Side-chain changes in a minibinder against UPF0342 protein CN497_20185

The binder covered a helical surface of UPF0342 protein CN497_20185, from Bacillaceae. At one end lay a patch of aromatic side chains, and from there the site ran along a stretch of helix where hydrophobic residues were mixed with amides and charges. The 66-residue minibinder laid two helices against it.

Target sequence: MDVNLYNMTHDFERVLRRSNEFKSLKNIYREVNADPETKKLFNKFHNLQIELQNKQMTGQKIMRDEIEEVQKIGEVVQKNEIIVRLTEAEQRMNILIMELSKIITKPLQELYGKFEER

Starting binder sequence: SNLTPEERQKRIKAVRLAIISLRFSMRNAAIQALAGGFPSAEAAFKEFDGLAAQLSEYKAELRALQ

This is the structural model for those sequences.
């Protein structure tokens, strides 16, 4: 019998799509996209976080007015129930996906690092 | 240490901001990991795990403040 990884992976995809976690996330994305004010707020905070991350990675200074803007927008974001629920659902999904990635890549990581990199 | 009610509410507000900012950072780290934006899978896992640990600490602090 040819047990193939693709069949097992397709079964996992089916289970993931039916999970309460994925259905909840899908519904919350629908709520965000249906509310232009919430979508604009989400995108604004997302873009600020990307900009700050890029500055940190490239060693650029983060200016005082940028910090103040993040705090101001972040305060509004944390009061938006839809965005808060989205971030909570995404947190759970991202943790799951990263753990699965570790499991999937572990055989190769062990092979490459076999002799005592720890 | 002993916080006044006003100091406690100020700290709660700061911790909540840190939590939502970390969730966005974790989201961005996950997206970058999937897009091959780290030097290695190990680097991506290390970055994400560090953010998750910080988030866990802030959540514990929030529970203690409430």
């Amino acid at each position: 019998m040819d047990v193939n990884l693709y069949n097992m992976t397709h079964d996992f995809e089916r289970v993931l799509r039916r999970s309460n976690e994925f259905k909840s996330l899908k519904n919350i994305y629908r709520e965000v996209n249906a509310d232009p004010e919430t979508k604009k707020l989400f995108n604004k905070f997302h873009n600020l976080q990307i900009e700050l991350q890029n500055k940190q990675m490239t060693g650029q200074k983060i200016m005082r007015d940028e910090i103040e803007e993040v705090q101001k927008i972040g305060e509004v974001v944390q009061k938006n129930e839809i965005i808060v629920r989205l971030t909570e659902a995404e947190q759970r999904m991202n943790i799951l996906i990263m753990e699965l990635s570790k499991i999937i890549t572990k055989p190769l990581q062990e092979l490459y690092g076999k002799f005592e990199e720890r | 240490s002993n916080l006044t009610p006003e100091e406690r509410q100020k700290r709660i507000k700061a911790v909540r901001l840190a939590i939502i900012s970390l969730r966005f950072s974790m989201r961005n780290a996950a997206i970058q990991a999937l897009a091959g934006g780290f030097p290695s899978a190990e680097a991506a896992f290390k970055e994400f795990d560090g953010l998750a640990a910080q988030l866990s600490e802030y959540k514990a602090e929030l529970r203690a403040l409430q």

In the starting model, binder helix 1 placed Phe24 on the aromatic patch and paired Arg23 and Arg27 with target Glu88 and Glu90. Helix 2 brought the binder's Phe45 and Phe48 against target Met98. Both chains had a phenylalanine at position 45, the target's belonging to the aromatic patch.

Nothing was measured: the structures were predicted, and each outcome came from comparing the modelled interfaces. Every design was built on and judged against the best one so far, called the baseline.

1. K13R+L17F+K59H left computed binding about level. On helix 1, Phe17 kept the leucine's contacts with target Gln71, Gly74 and Gln78 and also reached target Phe45 and Val70, while binder positions 13 and 59 still only grazed the surface. Binder Ala33 came off target Met98. The extra packing brought no net benefit, and the starting design remained the baseline.

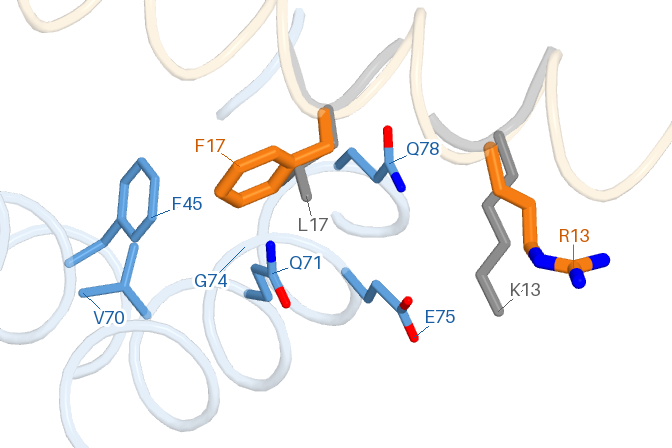
L17F and K13R near target Phe45, Val70, Gln71, Gly74 and Gln78, with old side chains in gray, new ones in orange and target residues in blue. Here and below, any dashes link polar atoms that lie close in one sampled model; the text follows the consensus of the predictions, so the two can differ.

2. F24M was computed to be roughly neutral and was not kept. Methionine still lay against target Phe42, Phe45 and His46 but lacked the ring's reach to Ile83 and Thr87. Binder Arg23 gave up its salt bridge to target Glu88 and gained a hydrogen bond to Thr87. A flexible hydrophobic side chain apparently served the aromatic patch about as well as a ring.

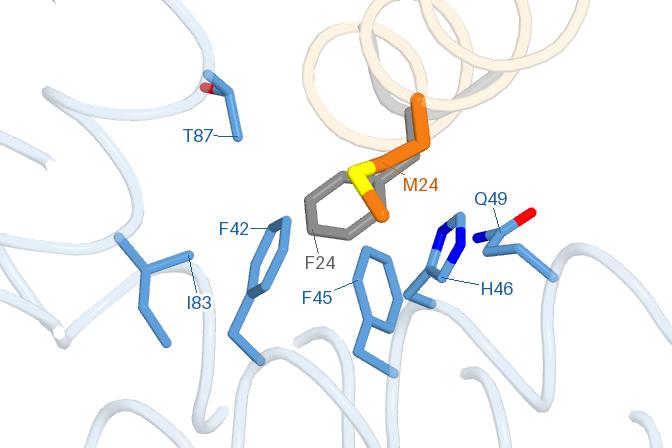
F24M among target Phe42, Phe45, His46, Ile83 and Thr87.

3. I20V+E42Q+L55E was expected to hurt. In the baseline, binder Ile20 rested on target Val77 and Thr87, Leu55 rested on target Gln91, and Glu42 was peripheral. The variant could not be placed reliably on the target, so there were no new contacts to inspect. Shortening one hydrophobic side chain and charging another may have cost packing, but no single change could be blamed.

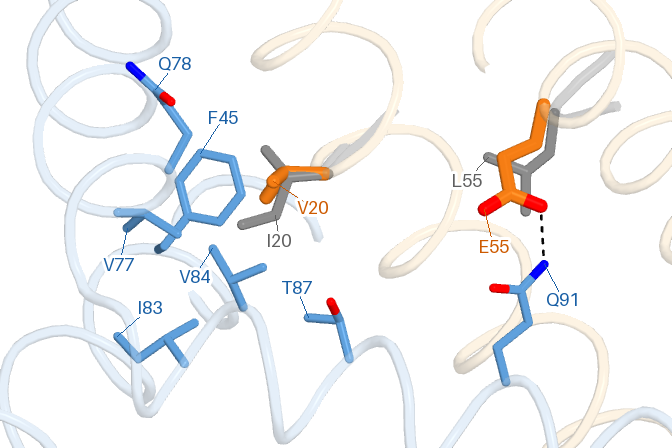
I20V and L55E with target Val77, Thr87 and Gln91.

4. With A30N+F48Q+D49R, computed binding hardly moved, and the baseline stood. Binder Asn30 stayed on target Asn94, as the alanine had. Gln48 held target Met98 but let go of Asn94 and Ile95, and Arg49 lost the aspartate's salt bridge to target Lys102. New contacts elsewhere, including a hydrogen bond from binder Arg27 to target Tyr29, may have compensated, though the contacts did not clearly explain the tie.

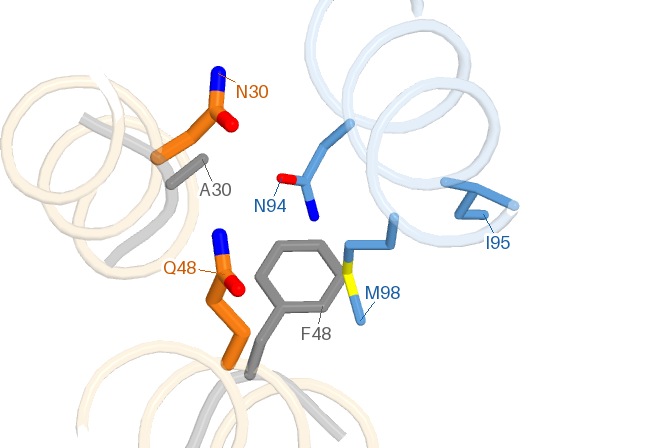
F48Q and A30N beside target Asn94, Ile95 and Met98.

5. F24Y sent computed binding sharply down. The binder's phenylalanine had been surrounded by target Phe42, Phe45, His46, Ile83 and Thr87, and with tyrosine the model found no dependable binding arrangement. Since the only addition was a hydroxyl, this largely hydrophobic pocket probably lacked either the room or a hydrogen-bonding partner for a polar group at the tip of a rigid ring.

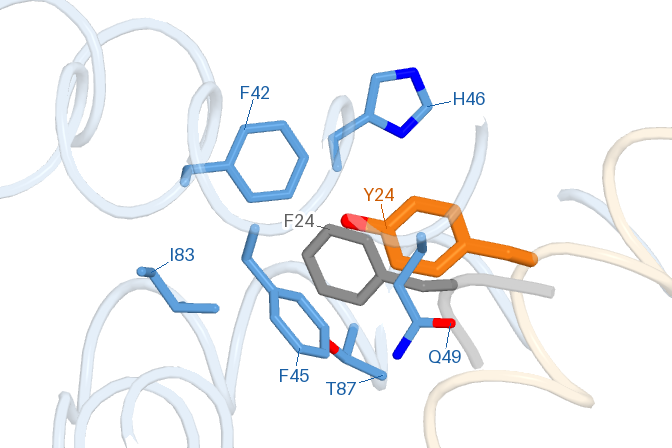
F24Y with target Phe42, Phe45, His46, Ile83 and Thr87.

6. A33H was computed to be strongly favorable. Alanine at this helix 1 position had simply touched target Met98. Histidine kept that contact and added a hydrogen bond to target Ser101. Its ring offers both a flat face and polar nitrogens, which plausibly suited a methionine and a serine one helical turn apart. This design became the baseline.

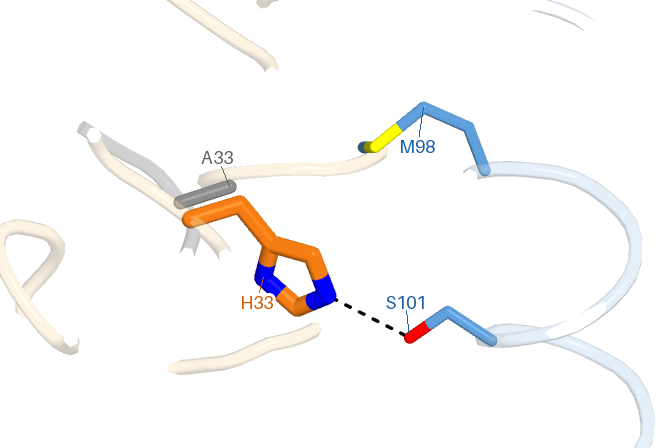
A33H beside target Met98 and Ser101.

7. L17V+F24M+L55V was expected to help, and all three changes were carried forward. Binder Val17 lay on target Gly74 and Gln78 where leucine had covered Gln71 and Gly74, Met24 kept the aromatic patch, and Val55 drew back from target Gln91. Elsewhere, binder Lys13, Met26 and Ala30 settled onto target Gln78, Gln91 and Met98, respectively, although Arg23 lost its salt bridge. The slimmer side chains may have let the binder seat differently. F24M alone had been neutral on the earlier baseline, and the gain could not be assigned to one change.

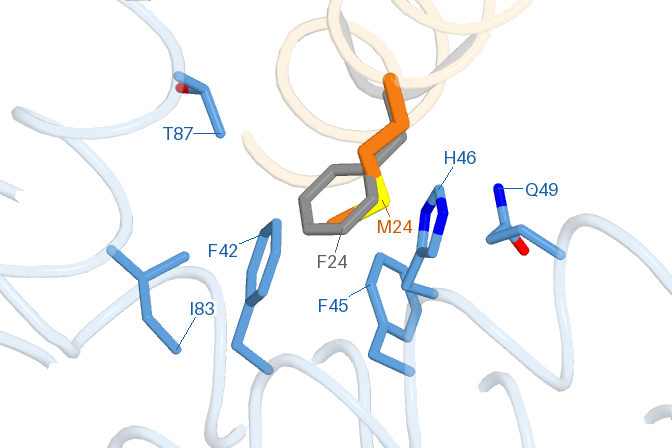
F24M against target Phe42, Phe45 and His46.

8. Computed binding fell steeply with H33A+A41F+F45Q. Returning to alanine removed the hydrogen bond to target Ser101, and binder Gln45 retained only target Lys102, where phenylalanine had also covered Met98 and Ser101. The new binder Phe41 spread over those same residues and Thr105. A ring supplied from a neighboring turn of helix 2 was evidently not enough to rescue the combination.

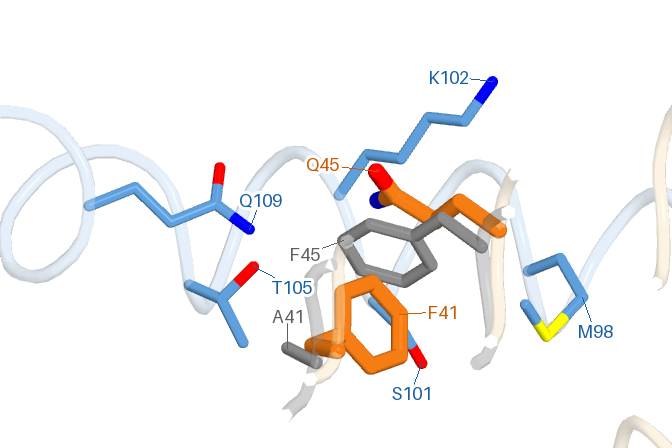
F45Q and A41F along target Met98, Ser101, Lys102 and Thr105.

9. F45E was computed to be unfavorable. The binder's glutamate stayed against target Lys102 but left Met98 and Ser101, and it formed no salt bridge despite the opposite charge next to it. With this position changed in isolation, the likeliest cost was the hydrophobic cover that the ring had provided.

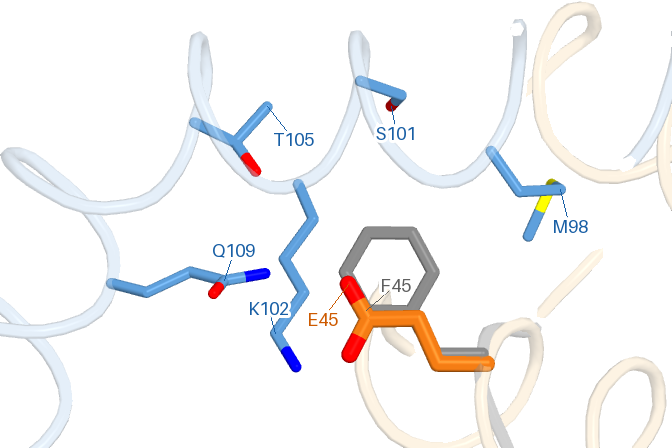
F45E facing target Met98, Ser101 and Lys102.

10. E42A+F45Q+A53E lowered computed binding. Binder Gln45 again touched only target Lys102, and the salt bridge from binder Asp49 to that lysine disappeared. Ala42 lost a glancing contact with target Gln109, while position 53 had no lasting contact before or after. The missing ring was the natural suspect, given design 9, though the other changes could have contributed.

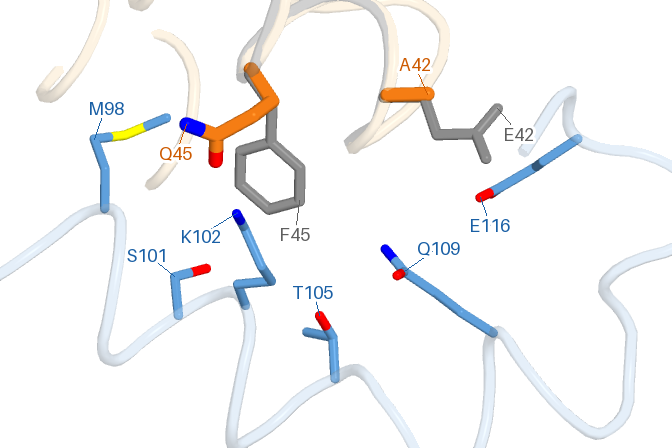
F45Q and E42A with target Met98, Ser101, Lys102 and Gln109.

11. F45V was expected to hurt badly. Like the polar replacements, the binder's valine reached target Lys102 but neither Met98 nor Ser101. Hydrophobicity alone therefore seemed insufficient, and the position appeared to need the size of the ring. Valine's modest helix propensity might explain why it fared worse than glutamate, a difference their contacts did not account for.

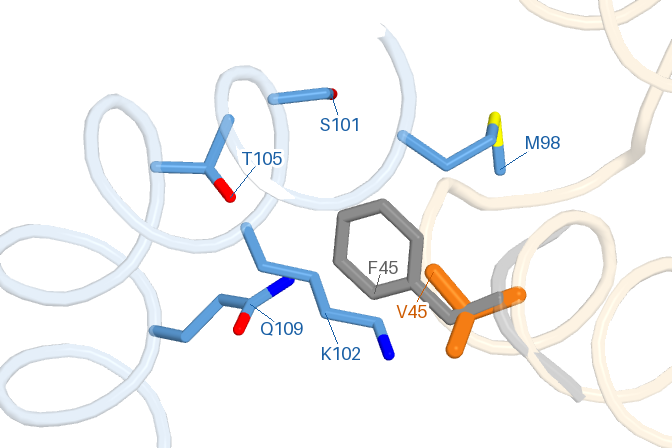
F45V facing target Met98, Ser101 and Lys102.

12. S21G+M26N+A30I was computed to be highly unfavorable. On helix 1, Gly21 lost the serine's hydrogen bond to target Gln49, and Asn26 only brushed the surface where methionine had leaned on target Gln91 and Ile95. Ile30 gained target Ile97, but binder Leu34 lost it. Reduced packing, crowding at position 30 and a helix loosened by glycine were all plausible causes that this design could not separate.

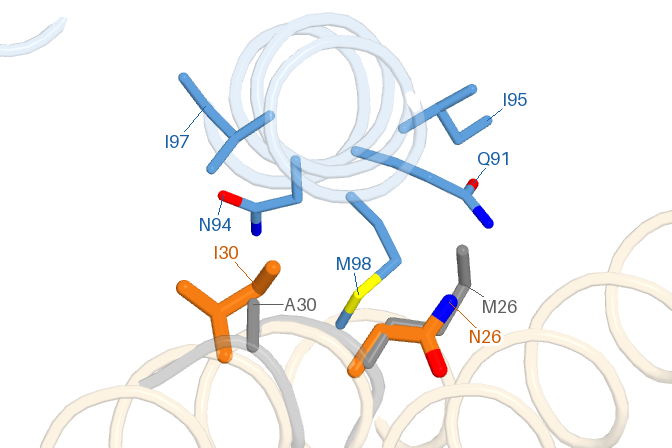
A30I and M26N near target Gln91, Asn94, Ile95, Ile97 and Met98.

13. D49P drove computed binding far down. The binder's aspartate had formed a salt bridge with target Lys102, whereas proline made no stable contact. That bridge had also vanished in design 4 without a net penalty, albeit alongside other changes. Much of the damage therefore probably came from putting proline, which has no backbone amide hydrogen, into helix 2.

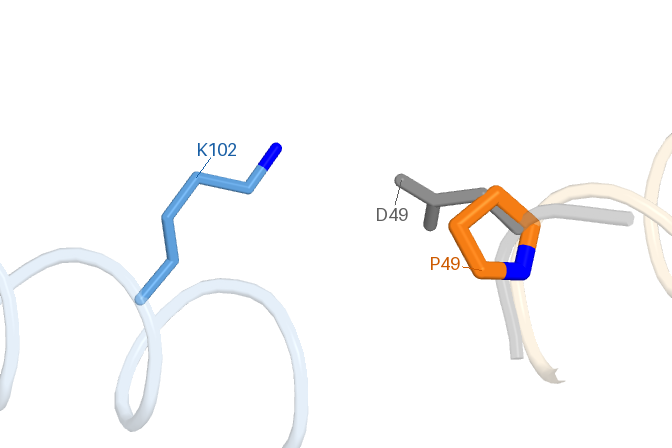
D49P opposite target Lys102.

14. M24R+R27E+E42D was expected to hurt. Binder Arg27 had paired with target Glu90, and Glu27 put a negative charge beside it instead. Arg24 took up a salt bridge to Glu90 and a hydrogen bond to target His46, but left target Phe45, while binder Asp42 stayed peripheral. Charge repulsion and a charged group in the aromatic patch may have outweighed the new polar contacts.

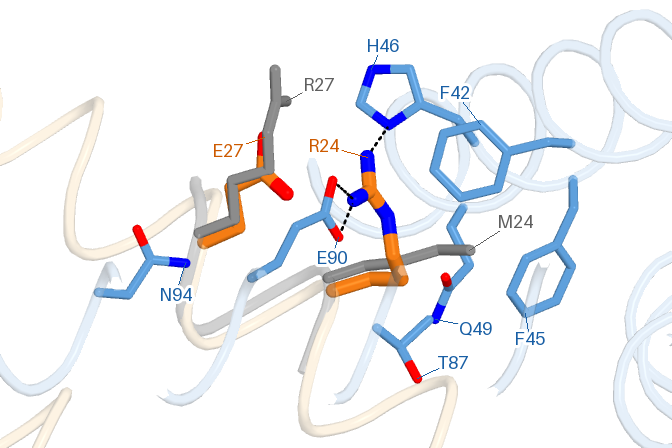
M24R and R27E with target Phe42, Phe45, His46, Glu90 and Asn94.

15. Computed binding went down with R23L. The binder's arginine had stretched across target Thr87, Glu88 and Gln91 and hydrogen-bonded to the glutamine. Leucine still met Thr87 and Gln91 but lost the hydrogen bond and the contact with Glu88. This polar, acidic stretch seemed to prefer a long side chain with a positive, hydrogen-donating tip.

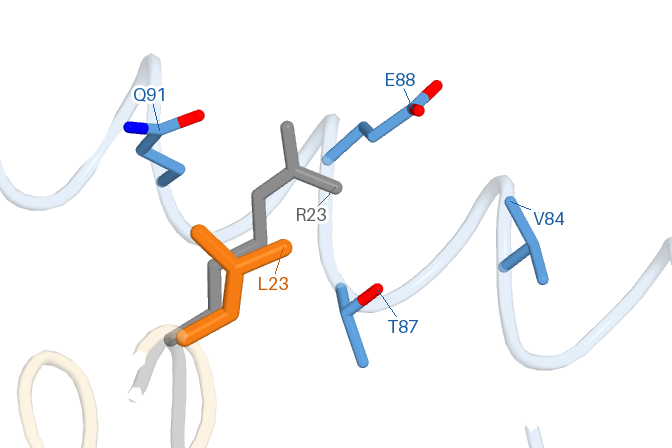
R23L over target Thr87, Glu88 and Gln91.

16. I20V+A41F+F45Q was computed to be very unfavorable. Binder Val20 kept target Phe45 and Val77 but lost Gln78. On helix 2, Gln45 only skimmed target Met98 and Lys102, Asp49 lost its salt bridge, and Phe41 lay farther along, on target Thr105 and Gln109. Even with binder His33 present, Phe41 did not appear to replace the ring at 45, although I20V confounded the comparison.

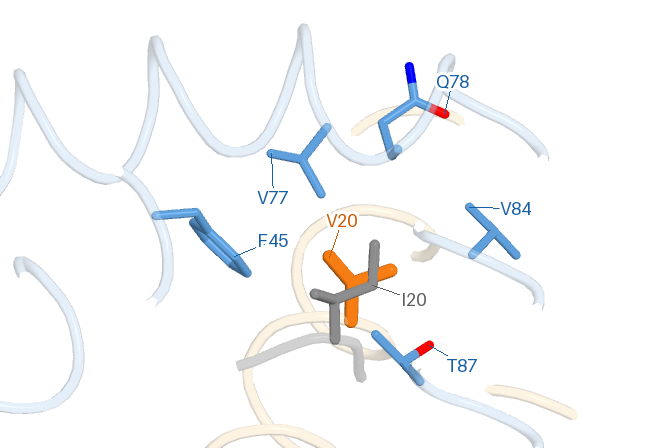
I20V near target Phe45, Val77 and Gln78.

17. N28D+A44G+A52N raised computed binding and became the baseline. Binder positions 28 and 52 had made no persistent contact in the previous baseline. Now Asp28 hydrogen-bonded to target His46, and Asn52 hydrogen-bonded to target Gln91 while resting on Ile95. Gly44, like the alanine, scarcely met target Met98. The new polar contacts were the likely source of the gain, but neither was tested alone.

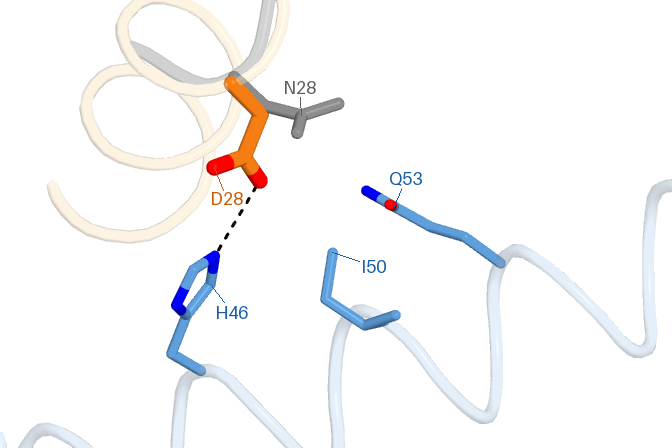
N28D beside target His46, Ile50 and Gln53.

18. F48I was expected to hurt. The binder's phenylalanine had spanned target Asn94, Ile95 and Met98, whereas isoleucine reached only Met98, and binder Ala30 also slipped off that methionine. The breadth of the ring probably mattered here. Glutamine had shown similarly reduced contacts in the neutral design 4, however, so the cost may have depended on the surrounding residues.

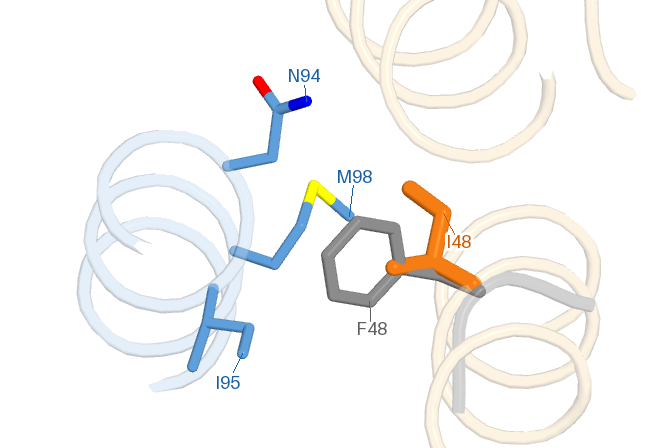
F48I against target Asn94, Ile95 and Met98.

The best design overall was design 17, which carried L17V+F24M+N28D+A33H+A44G+A52N+L55V relative to the start. Its computed binding was far better than that of the starting design, and its interface was predicted with confidence.

Final binder sequence: SNLTPEERQKRIKAVRVAIISLRMSMRDAAIQHLAGGFPSAEAGFKEFDGLNAQVSEYKAELRALQ

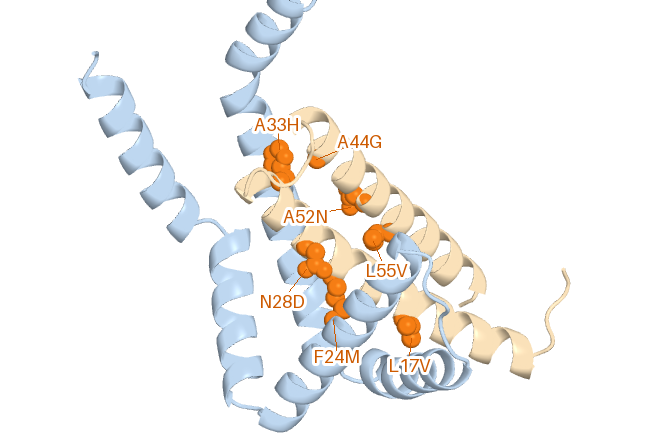
The whole final complex, with the target in pale blue, the binder in pale orange and side chains that differ from the start as orange spheres.

Taken together, the predictions favored a binder that covered the target from Asn94 to Lys102 with broad side chains. The clearest cases were histidine at binder position 33, lying on target Met98 and hydrogen-bonding to Ser101, and phenylalanine at binder position 45. The binder's Phe48 extended that cover, and its Asp49 paired with target Lys102. At the aromatic patch, they favored methionine or phenylalanine at binder position 24, with Val17 and Ile20 nearby in the best design.

Across the polar middle of the site, the predictions favored arginine at binder position 23. On the weaker evidence of combined changes, they also favored binder Arg27 opposite target Glu90, Met26 on target Gln91 and Ile95, and hydrogen bonds from binder Ser21, Asp28 and Asn52 to target Gln49, His46 and Gln91, respectively. The binder residues they argued against were tyrosine at 24, a small or polar side chain at 45, leucine at 23, isoleucine at 48, proline within helix 2 and, less certainly, a negative charge facing target Glu90.